An antibody against this site on a spore coat protein from an unclassified Tissierella faces a problem of mixed chemistry. The largely helical surface sets leucine, methionine and isoleucine side chains among charged and polar groups, so a binder must bury the former without stranding the latter. All structures and binding outcomes here are computational predictions, not measurements.

Target: MSDRKTLAPHETIQLRELMSNSILGYKNINASLPMVENPELKSFLTNALNSKKASIEEMHNFVNNIDME

Starting antibody Fv: VH: QVQLVQSGAEVKETGESLNISCKVSGNSFTNYYISWVRQMPGNGLEWMGRINPSNSFINYRPSFQGHVTISADKSTSTAYLQWRSLKASDTAMYYCAREGELPINILFSVEVIDIWGQGTMVTVSS VL: EIVMTQSPLTLPVTPGAPASISCRSSQSLRLSKSMNLLDWYLQKPGQSPQLLIYLYSHRFSGVPDRFSGSGSGTDFTLKISRVEAEDVGVYYCMQDYSLEDFGQGTRLEIK

Co-folded model of the target and the binder:
Amino acid sequence: MSDRKTLAPHETIQLRELMSNSILGYKNINASLPMVENPELKSFLTNALNSKKASIEEMHNFVNNIDME
Amino acid sequence: QVQLVQSGAEVKETGESLNISCKVSGNSFTNYYISWVRQMPGNGLEWMGRINPSNSFINYRPSFQGHVTISADKSTSTAYLQWRSLKASDTAMYYCAREGELPINILFSVEVIDIWGQGTMVTVSS
Amino acid sequence: EIVMTQSPLTLPVTPGAPASISCRSSQSLRLSKSMNLLDWYLQKPGQSPQLLIYLYSHRFSGVPDRFSGSGSGTDFTLKISRVEAEDVGVYYCMQDYSLEDFGQGTRLEIK
């Protein structure tokens, strides 16, 4: 990667969509989790929530470290 | 401009059914949740539940589960709040509200309840 | 369900004076370092609620800059630097982390 401080226009759009979908996905899973009765599914969704929260944090950190044109 | 226009005030008796509506106008529908909020006389706001009109997925506050029905008609951009049998304790102002996409920074956005209907007053007498 | 507790419940303020409203949640609303899923609404007398602040600190379009929000995790504050007559109404915080829950409201009054 020759310049890590900028994004191409299509990369900006893709990151915006990924972040929006991640936030919405987190909120939707978190809203449904108390109603889940199957313990294996509940464990899977809990792990998915933790992974999404970490990804959201990483995307924020990434944006804080790049210059937007 | 996006507007949420609710059906008019209702005066009903205990045991009657009721269906109130919330029509969204002014933009195309894209995966926006519509929430219903109750405000009993002299009291604060109480979230009742929400619906995603694109796929009809619904969340209810547990205390309202089974007491009201939330639905939507995607073809008319209208959400509904429905009672099978009204109680005197259902007397309240009812608002619909929708989520919109609002910016977090120059790149990211989030969905937030940003636009509210004018309210529908429901009065239930015994 | 997340319990949202506001204080004070009634806030009389002299015109031009600052005002501060506290909102506390029974669990963390933090999604990331700079993102807490808490919003502030104002309901003016006889009107529908209107959005003031979203994600704890972002002013909604058209909201005057005398309104500001701050906080983190479970403890949030709405501040009005100089209260005007048009600011009268009931202020609600709302969590958006796990469905939605409103605080009980803070009624701001001009004394």

Binder residues are prefixed HC (heavy chain) or LC (light chain); unprefixed residues belong to the target. Numbering is sequential along each chain, not by an antibody scheme. Initially, HC CDR3 lies against Leu15, Met19 and Val63, LC CDR1 reaches from Ile23 to His60, and LC CDR3 meets Tyr26 through Ala31. Each design is made from, and compared with, the best so far, called the working design.

## Design 1

HC p.Leu107Gly removes a CDR3 side chain that packs against Thr12, Leu15, Arg16 and Val63, at a position whose backbone hydrogen-bonds to Arg16. Should this change be made, recognition of the target is predicted to continue essentially unaltered, and the working design stays.

The glycine only grazes Arg16. HC Phe108 trades Leu15, Met59 and Val63 for Ile23, while HC Ser109 gains hydrogen bonds to Ser20, which may offset the lost packing.

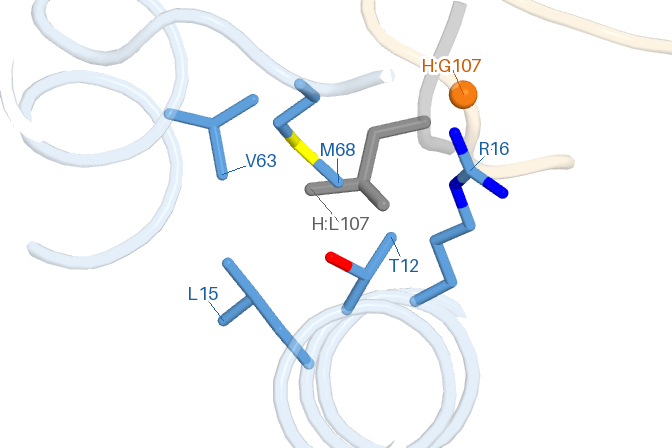
HC p.Leu107Gly near Thr12, Leu15, Arg16 and Val63, with the old side chain gray, the new one orange and target residues blue. Throughout, dashed lines are the polar contacts of just the one model drawn; the discussion ignores those that don't recur across predictions.

## Design 2

HC p.Ile106Phe enlarges a CDR3 residue that rests on Met68. The predicted affinity conferred by this change exceeds that of the working design, and it is carried forward.

The ring packs against Val63 and Ile66. Its broader face probably covers more of this nonpolar patch, where the helix gives way to a loop.

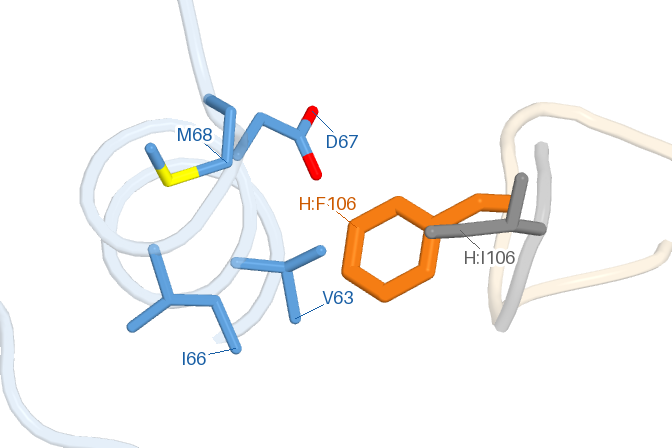
HC p.Ile106Phe with Val63, Ile66 and Met68.

## Design 3

LC p.Tyr97Trp replaces a CDR3 tyrosine that packs on Tyr26 and Asn30, hydrogen-bonding to the former and, through backbone, to the latter. For this variant, we would expect weaker binding than for the working design, which stays.

Tryptophan retains the packing and the backbone bond but loses the bond to Tyr26. The larger ring may be harder to accommodate.

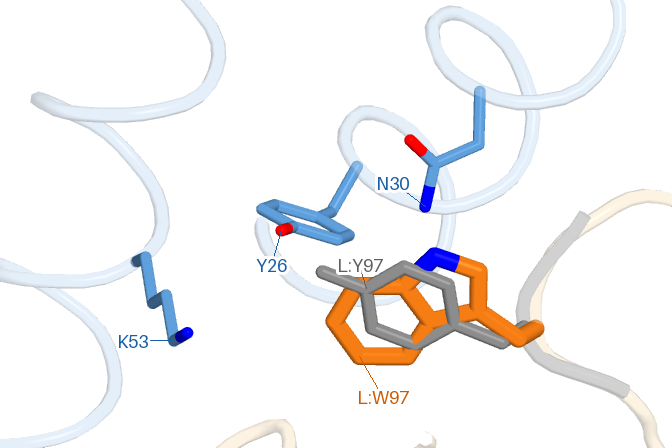
LC p.Tyr97Trp with Tyr26, Asn30 and Lys53.

## Design 4

LC p.Tyr97Ser gives the same position, with its contacts to Tyr26 and Asn30, a small polar side chain. Modelled against the target, this is an improvement on the working design and is adopted.

Serine keeps the backbone bond to Asn30 and adds a side-chain bond. LC Ser98 now packs on Asn30 and bonds to its backbone, and LC Leu37 reaches Tyr26, although LC Met35 leaves Ile23. Removing the ring apparently lets the loop settle closer. Since serine also lacks the Tyr26 bond, bulk is the likelier explanation for tryptophan's result.

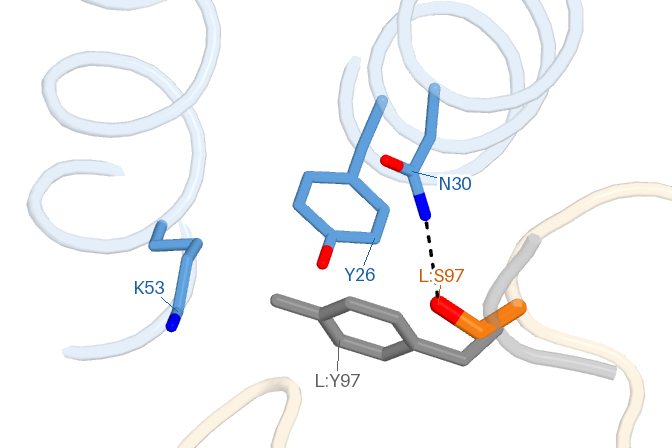
LC p.Tyr97Ser with Tyr26, Asn30 and Lys53.

## Design 5

HC p.Phe108Arg, LC p.Asp96Glu and LC p.Ser97Ala are made together. The phenylalanine lies against Leu15, Arg16, Met19, Met59, His60 and Val63, the aspartate forms a salt bridge with Lys27, and the serine bonds to Asn30. Under these changes, the interface is predicted to become far weaker, and none is kept.

No reliable binding arrangement emerges. Placing a charge in a mostly nonpolar pocket beside Arg16 is a plausible cause, but the lengthened acid and the missing hydroxyl could also contribute.

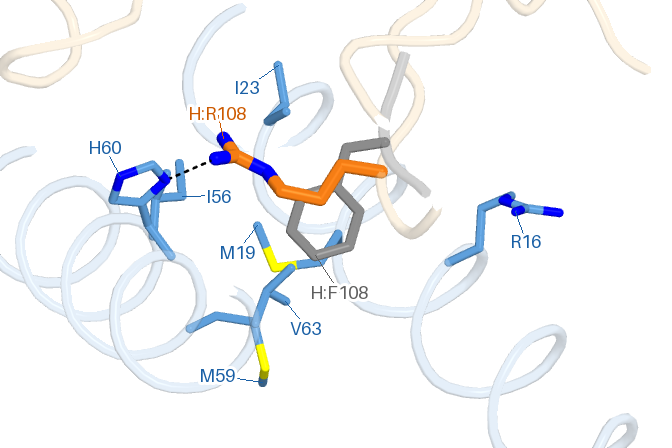
HC p.Phe108Arg with Arg16, Met19, Met59, His60 and Val63.

## Design 6

HC p.Ile104Ser alters a CDR3 residue that only brushes Ile23 and His60. In this variant, computed recognition is poorer than in the working design, so isoleucine stays.

Serine makes no persistent target contact. HC Phe108 loses Leu15 and Met59, and LC Lys33 loses its backbone bond to Glu57, while HC Ser109 gains Ser20 and LC Ser32 gains His60. The isoleucine may matter mainly by supporting its neighbours.

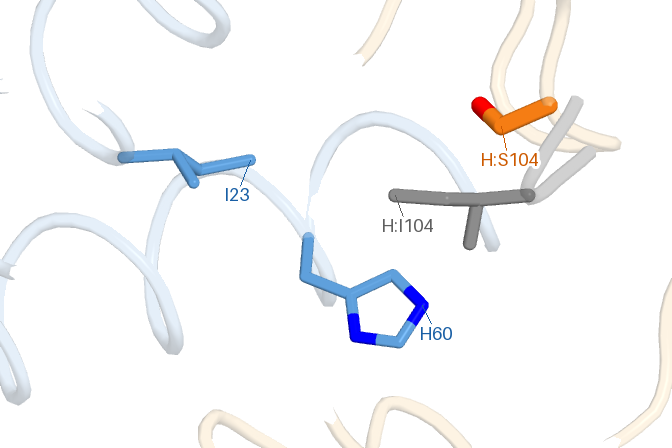
HC p.Ile104Ser with Ile23 and His60.

## Design 7

HC p.Asn105His changes the next residue, which lightly contacts His60 and Val63. Should this change be made, recognition is expected to deteriorate, and it is set aside.

Histidine packs on Val63 and hydrogen-bonds to Asn64, while HC Phe108 loses Met59. The ring may displace the loop, but these contacts do not clearly explain the result.

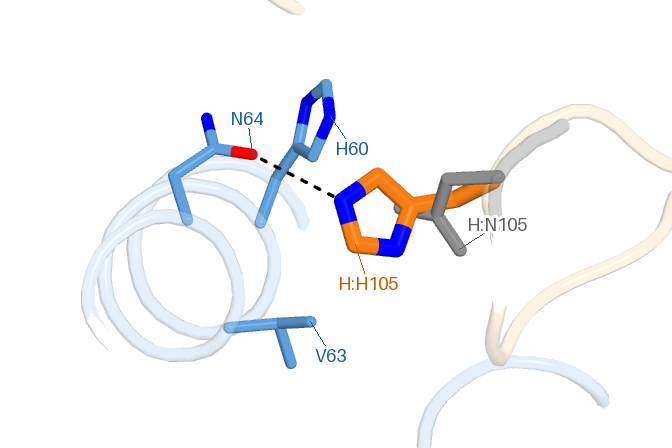
HC p.Asn105His with His60, Val63 and Asn64.

## Design 8

LC p.Leu99Pro replaces a CDR3 leucine that packs on Ala31. The predicted affinity falls far below that of the working design, and leucine is retained.

Proline has no lasting hold on the target, and LC Leu37 loses Lys27. New contacts form from HC Tyr33 to Leu24, HC Arg50 to Asn28 and HC Asn59 to Ala31. This suggests that proline's constrained backbone reshapes the loop and shifts the binder.

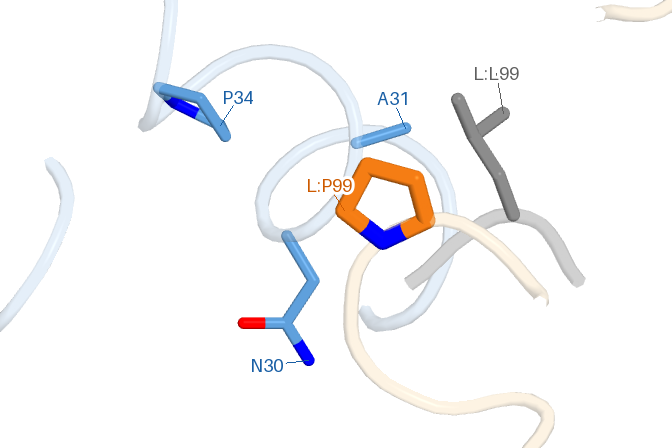
LC p.Leu99Pro with Asn30, Ala31 and Pro34.

## Design 9

HC p.Phe106Ile, HC p.Glu111Pro and LC p.Ser98Ala are combined. In the working design, the phenylalanine covers Val63, Ile66 and Met68, the glutamate's backbone bonds to Lys27, and the serine packs on and bonds to Asn30. For this variant, we would expect much weaker binding, and the working design stands.

HC Ile106 touches only Met68, and LC Ala98 keeps the packing without the bond. HC Pro111 preserves the Lys27 bond, and HC Val110 gains Ile23. Undoing design 2 probably contributes, but the individual effects cannot be separated.

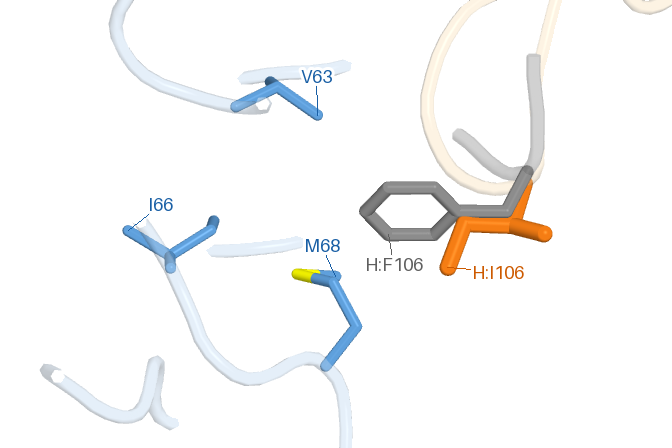
HC p.Phe106Ile with Val63, Ile66 and Met68.

## Design 10

HC p.Ile104Val trims one carbon from the isoleucine that skims Ile23 and His60. The modelled result is a regression from the working design, and the change is dropped.

Valine makes no steady contact, and HC Phe108 exchanges Leu15, Met59 and Val63 for Ile23. LC Arg30 gains a salt bridge with Glu57, and LC Ser32 a bond to His60. As both valine and serine fall short, isoleucine's full size seems useful, perhaps in bracing the loop.

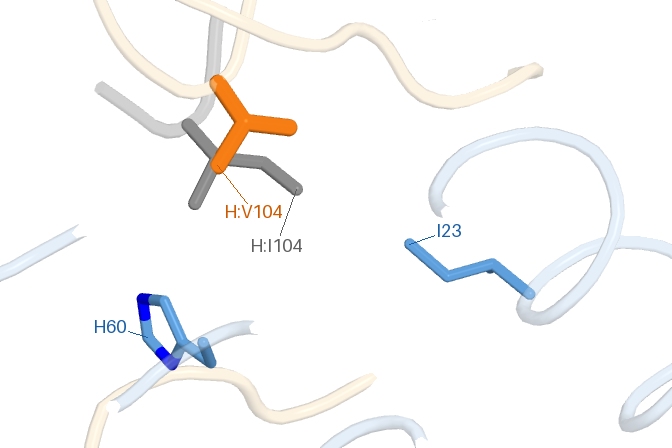
HC p.Ile104Val with Ile23 and His60.

## Design 11

HC p.Arg50Lys, HC p.Val110Ile and LC p.Arg30Lys are conservative changes in HC CDR2, HC CDR3 and LC CDR1. The old residues have only marginal contacts: the first with Asn28, the second with Ile23 and Lys27, and the third with Tyr26 and Lys53. Under these changes, the interface is predicted to become stronger, and all are carried forward.

HC Ile110 packs on Ile23, LC Lys30 makes a backbone bond to Lys53, and HC Lys50 has no consistent contact. Added nonpolar burial is a reasonable explanation, though no change is tested alone.

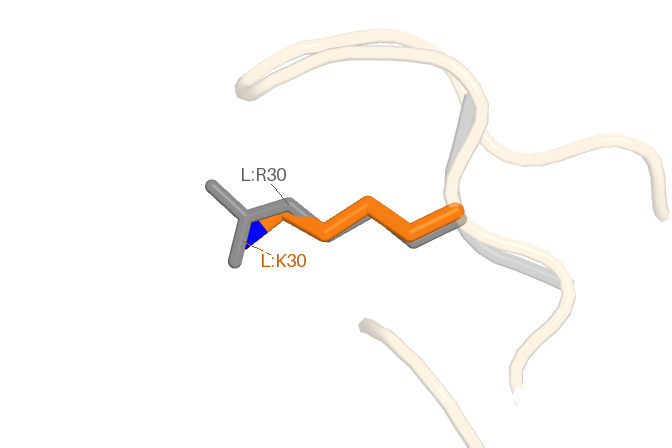
LC p.Arg30Lys, with no target residue near enough to be drawn.

## Design 12

LC p.Ser97Tyr restores the original tyrosine in place of the serine bonded to Asn30. In this variant, predicted recognition is far poorer than in the working design, so serine stays.

Tyrosine recovers its original contacts, but the side-chain bond to Asn30 goes, LC Leu37 loses Tyr26, and HC Leu107 loses Val63. As in design 4, a ring here seems to hinder the fit elsewhere.

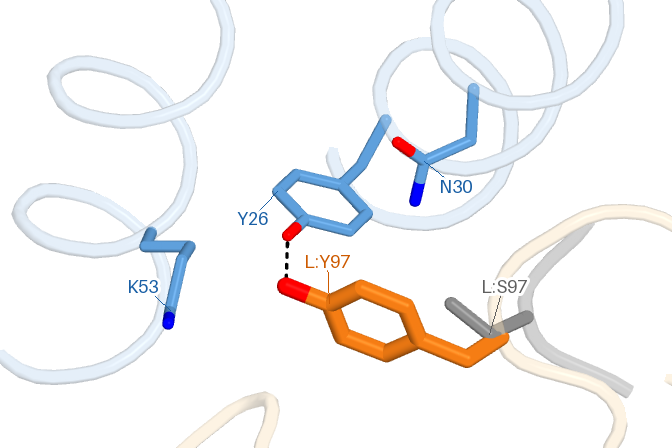
LC p.Ser97Tyr with Tyr26, Asn30 and Lys53.

## Design 13

LC p.Ser32Arg introduces a long cation at a CDR1 position that rests against Glu57. Should this change be made, recognition is expected to deteriorate, and serine is kept.

Arginine forms a salt bridge with Glu57 and both packs on and bonds to His60. However, LC Lys33 loses its backbone bond to Glu57 and LC Ser34 its bond to His60. The new pairing may come at the expense of the loop's fit.

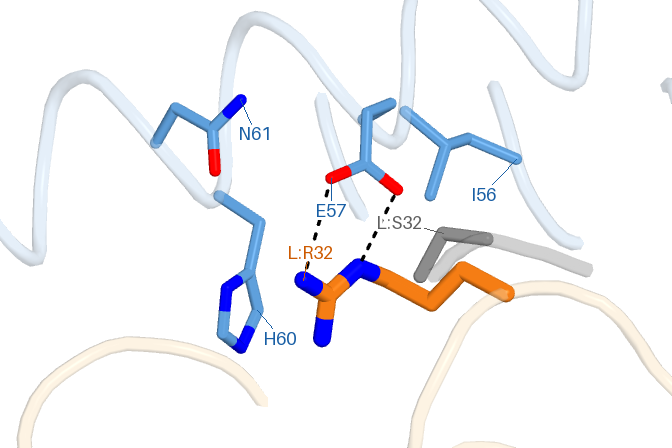
LC p.Ser32Arg with Glu57 and His60.

## Design 14

LC p.Lys33Met removes the charge from a residue that binds Glu57 through a backbone hydrogen bond. The predicted affinity roughly equals that of the working design, which is left as it is.

Methionine preserves the bond and adds packing on Glu57. The useful interaction here probably depends little on the side chain.

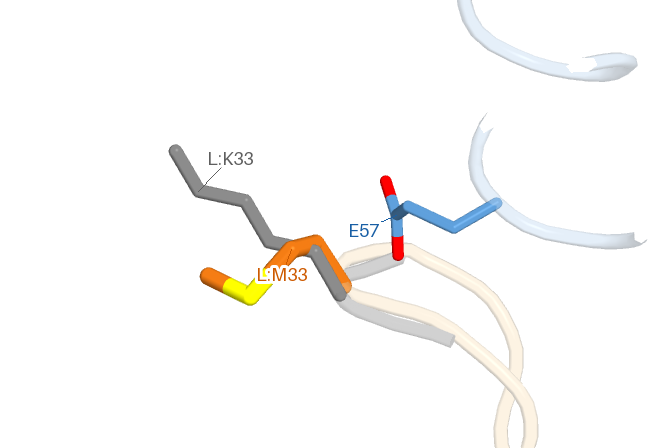
LC p.Lys33Met with Glu57.

## Design 15

LC p.Met35Pro replaces a CDR1 methionine lying against His60. For this variant, we would expect binding far weaker than the working design's, and methionine remains.

Proline still packs on His60, and LC Ser97 gains a bond to Tyr26, but the bonds from LC Lys30 to Lys53 and LC Ser34 to His60 disappear. Proline restricts the backbone and lacks an amide hydrogen, so it probably distorts the loop.

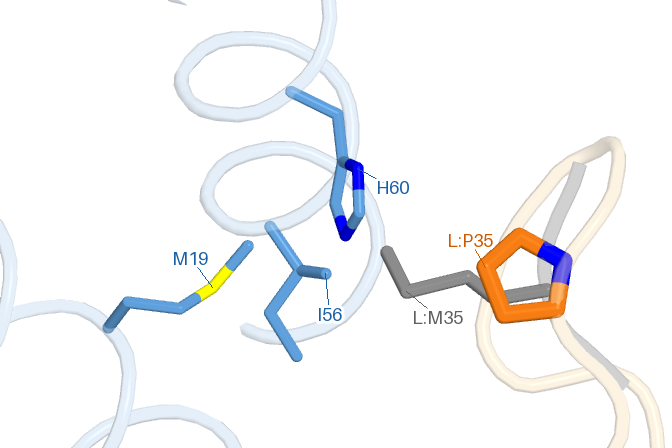
LC p.Met35Pro with Met19, Ile56 and His60.

## Design 16

LC p.Ser34Ala deletes the hydroxyl that bonds to His60. The computed result is essentially no change from the working design, which stands.

Alanine scarcely reaches His60, and HC Phe108 also loses that contact. The hydrogen bond may be worth little, since water can supply a similar one.

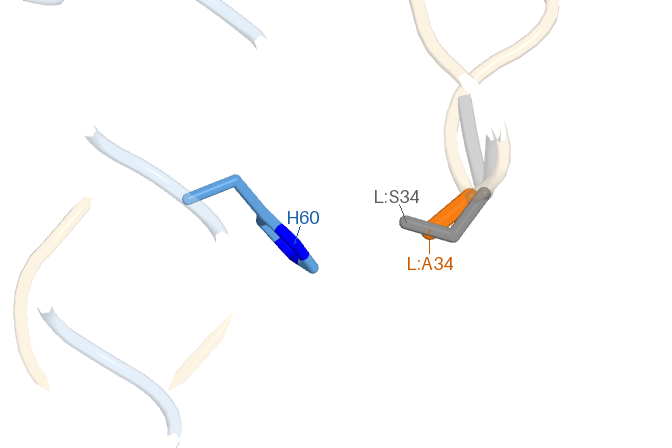
LC p.Ser34Ala with His60.

## The final design

Design 11 is the best overall, carrying HC p.Arg50Lys, HC p.Ile106Phe, HC p.Val110Ile, LC p.Arg30Lys and LC p.Tyr97Ser. Its predicted binding is far stronger than the starting antibody's, with moderate confidence in the modelled interface.

Final sequence: VH: QVQLVQSGAEVKETGESLNISCKVSGNSFTNYYISWVRQMPGNGLEWMGKINPSNSFINYRPSFQGHVTISADKSTSTAYLQWRSLKASDTAMYYCAREGELPINFLFSIEVIDIWGQGTMVTVSS VL: EIVMTQSPLTLPVTPGAPASISCRSSQSLKLSKSMNLLDWYLQKPGQSPQLLIYLYSHRFSGVPDRFSGSGSGTDFTLKISRVEAEDVGVYYCMQDSSLEDFGQGTRLEIK

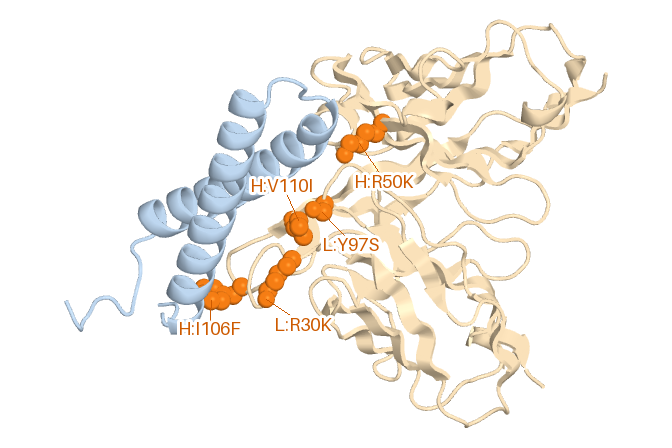
The final complex, with the target pale blue, the binder pale orange and side chains that differ from the start as orange spheres.

The predictions favor nonpolar coverage from HC CDR3: phenylalanine at HC 106 over Val63, Ile66 and Met68, supported by isoleucine at HC 104. HC Phe108 occupies the pocket around Met19, HC Ile110 covers Ile23, and LC Asp96 pairs with Lys27, although none of these is tested alone. At Asn30, the models prefer a small polar residue at LC 97, with LC Ser98 alongside and LC Leu99 on Ala31. LC CDR1 appears to need its backbone bonds to Lys53 and Glu57 more than the side chains at LC 33 and LC 34, and HC 107 also tolerates losing its side chain.

The predictions disfavor aromatic bulk at LC 97, proline at LC 35 or LC 99, smaller residues at HC 104, histidine at HC 105 and arginine at LC 32. On this surface, a new contact seems worth having only if the surrounding loops keep their fit.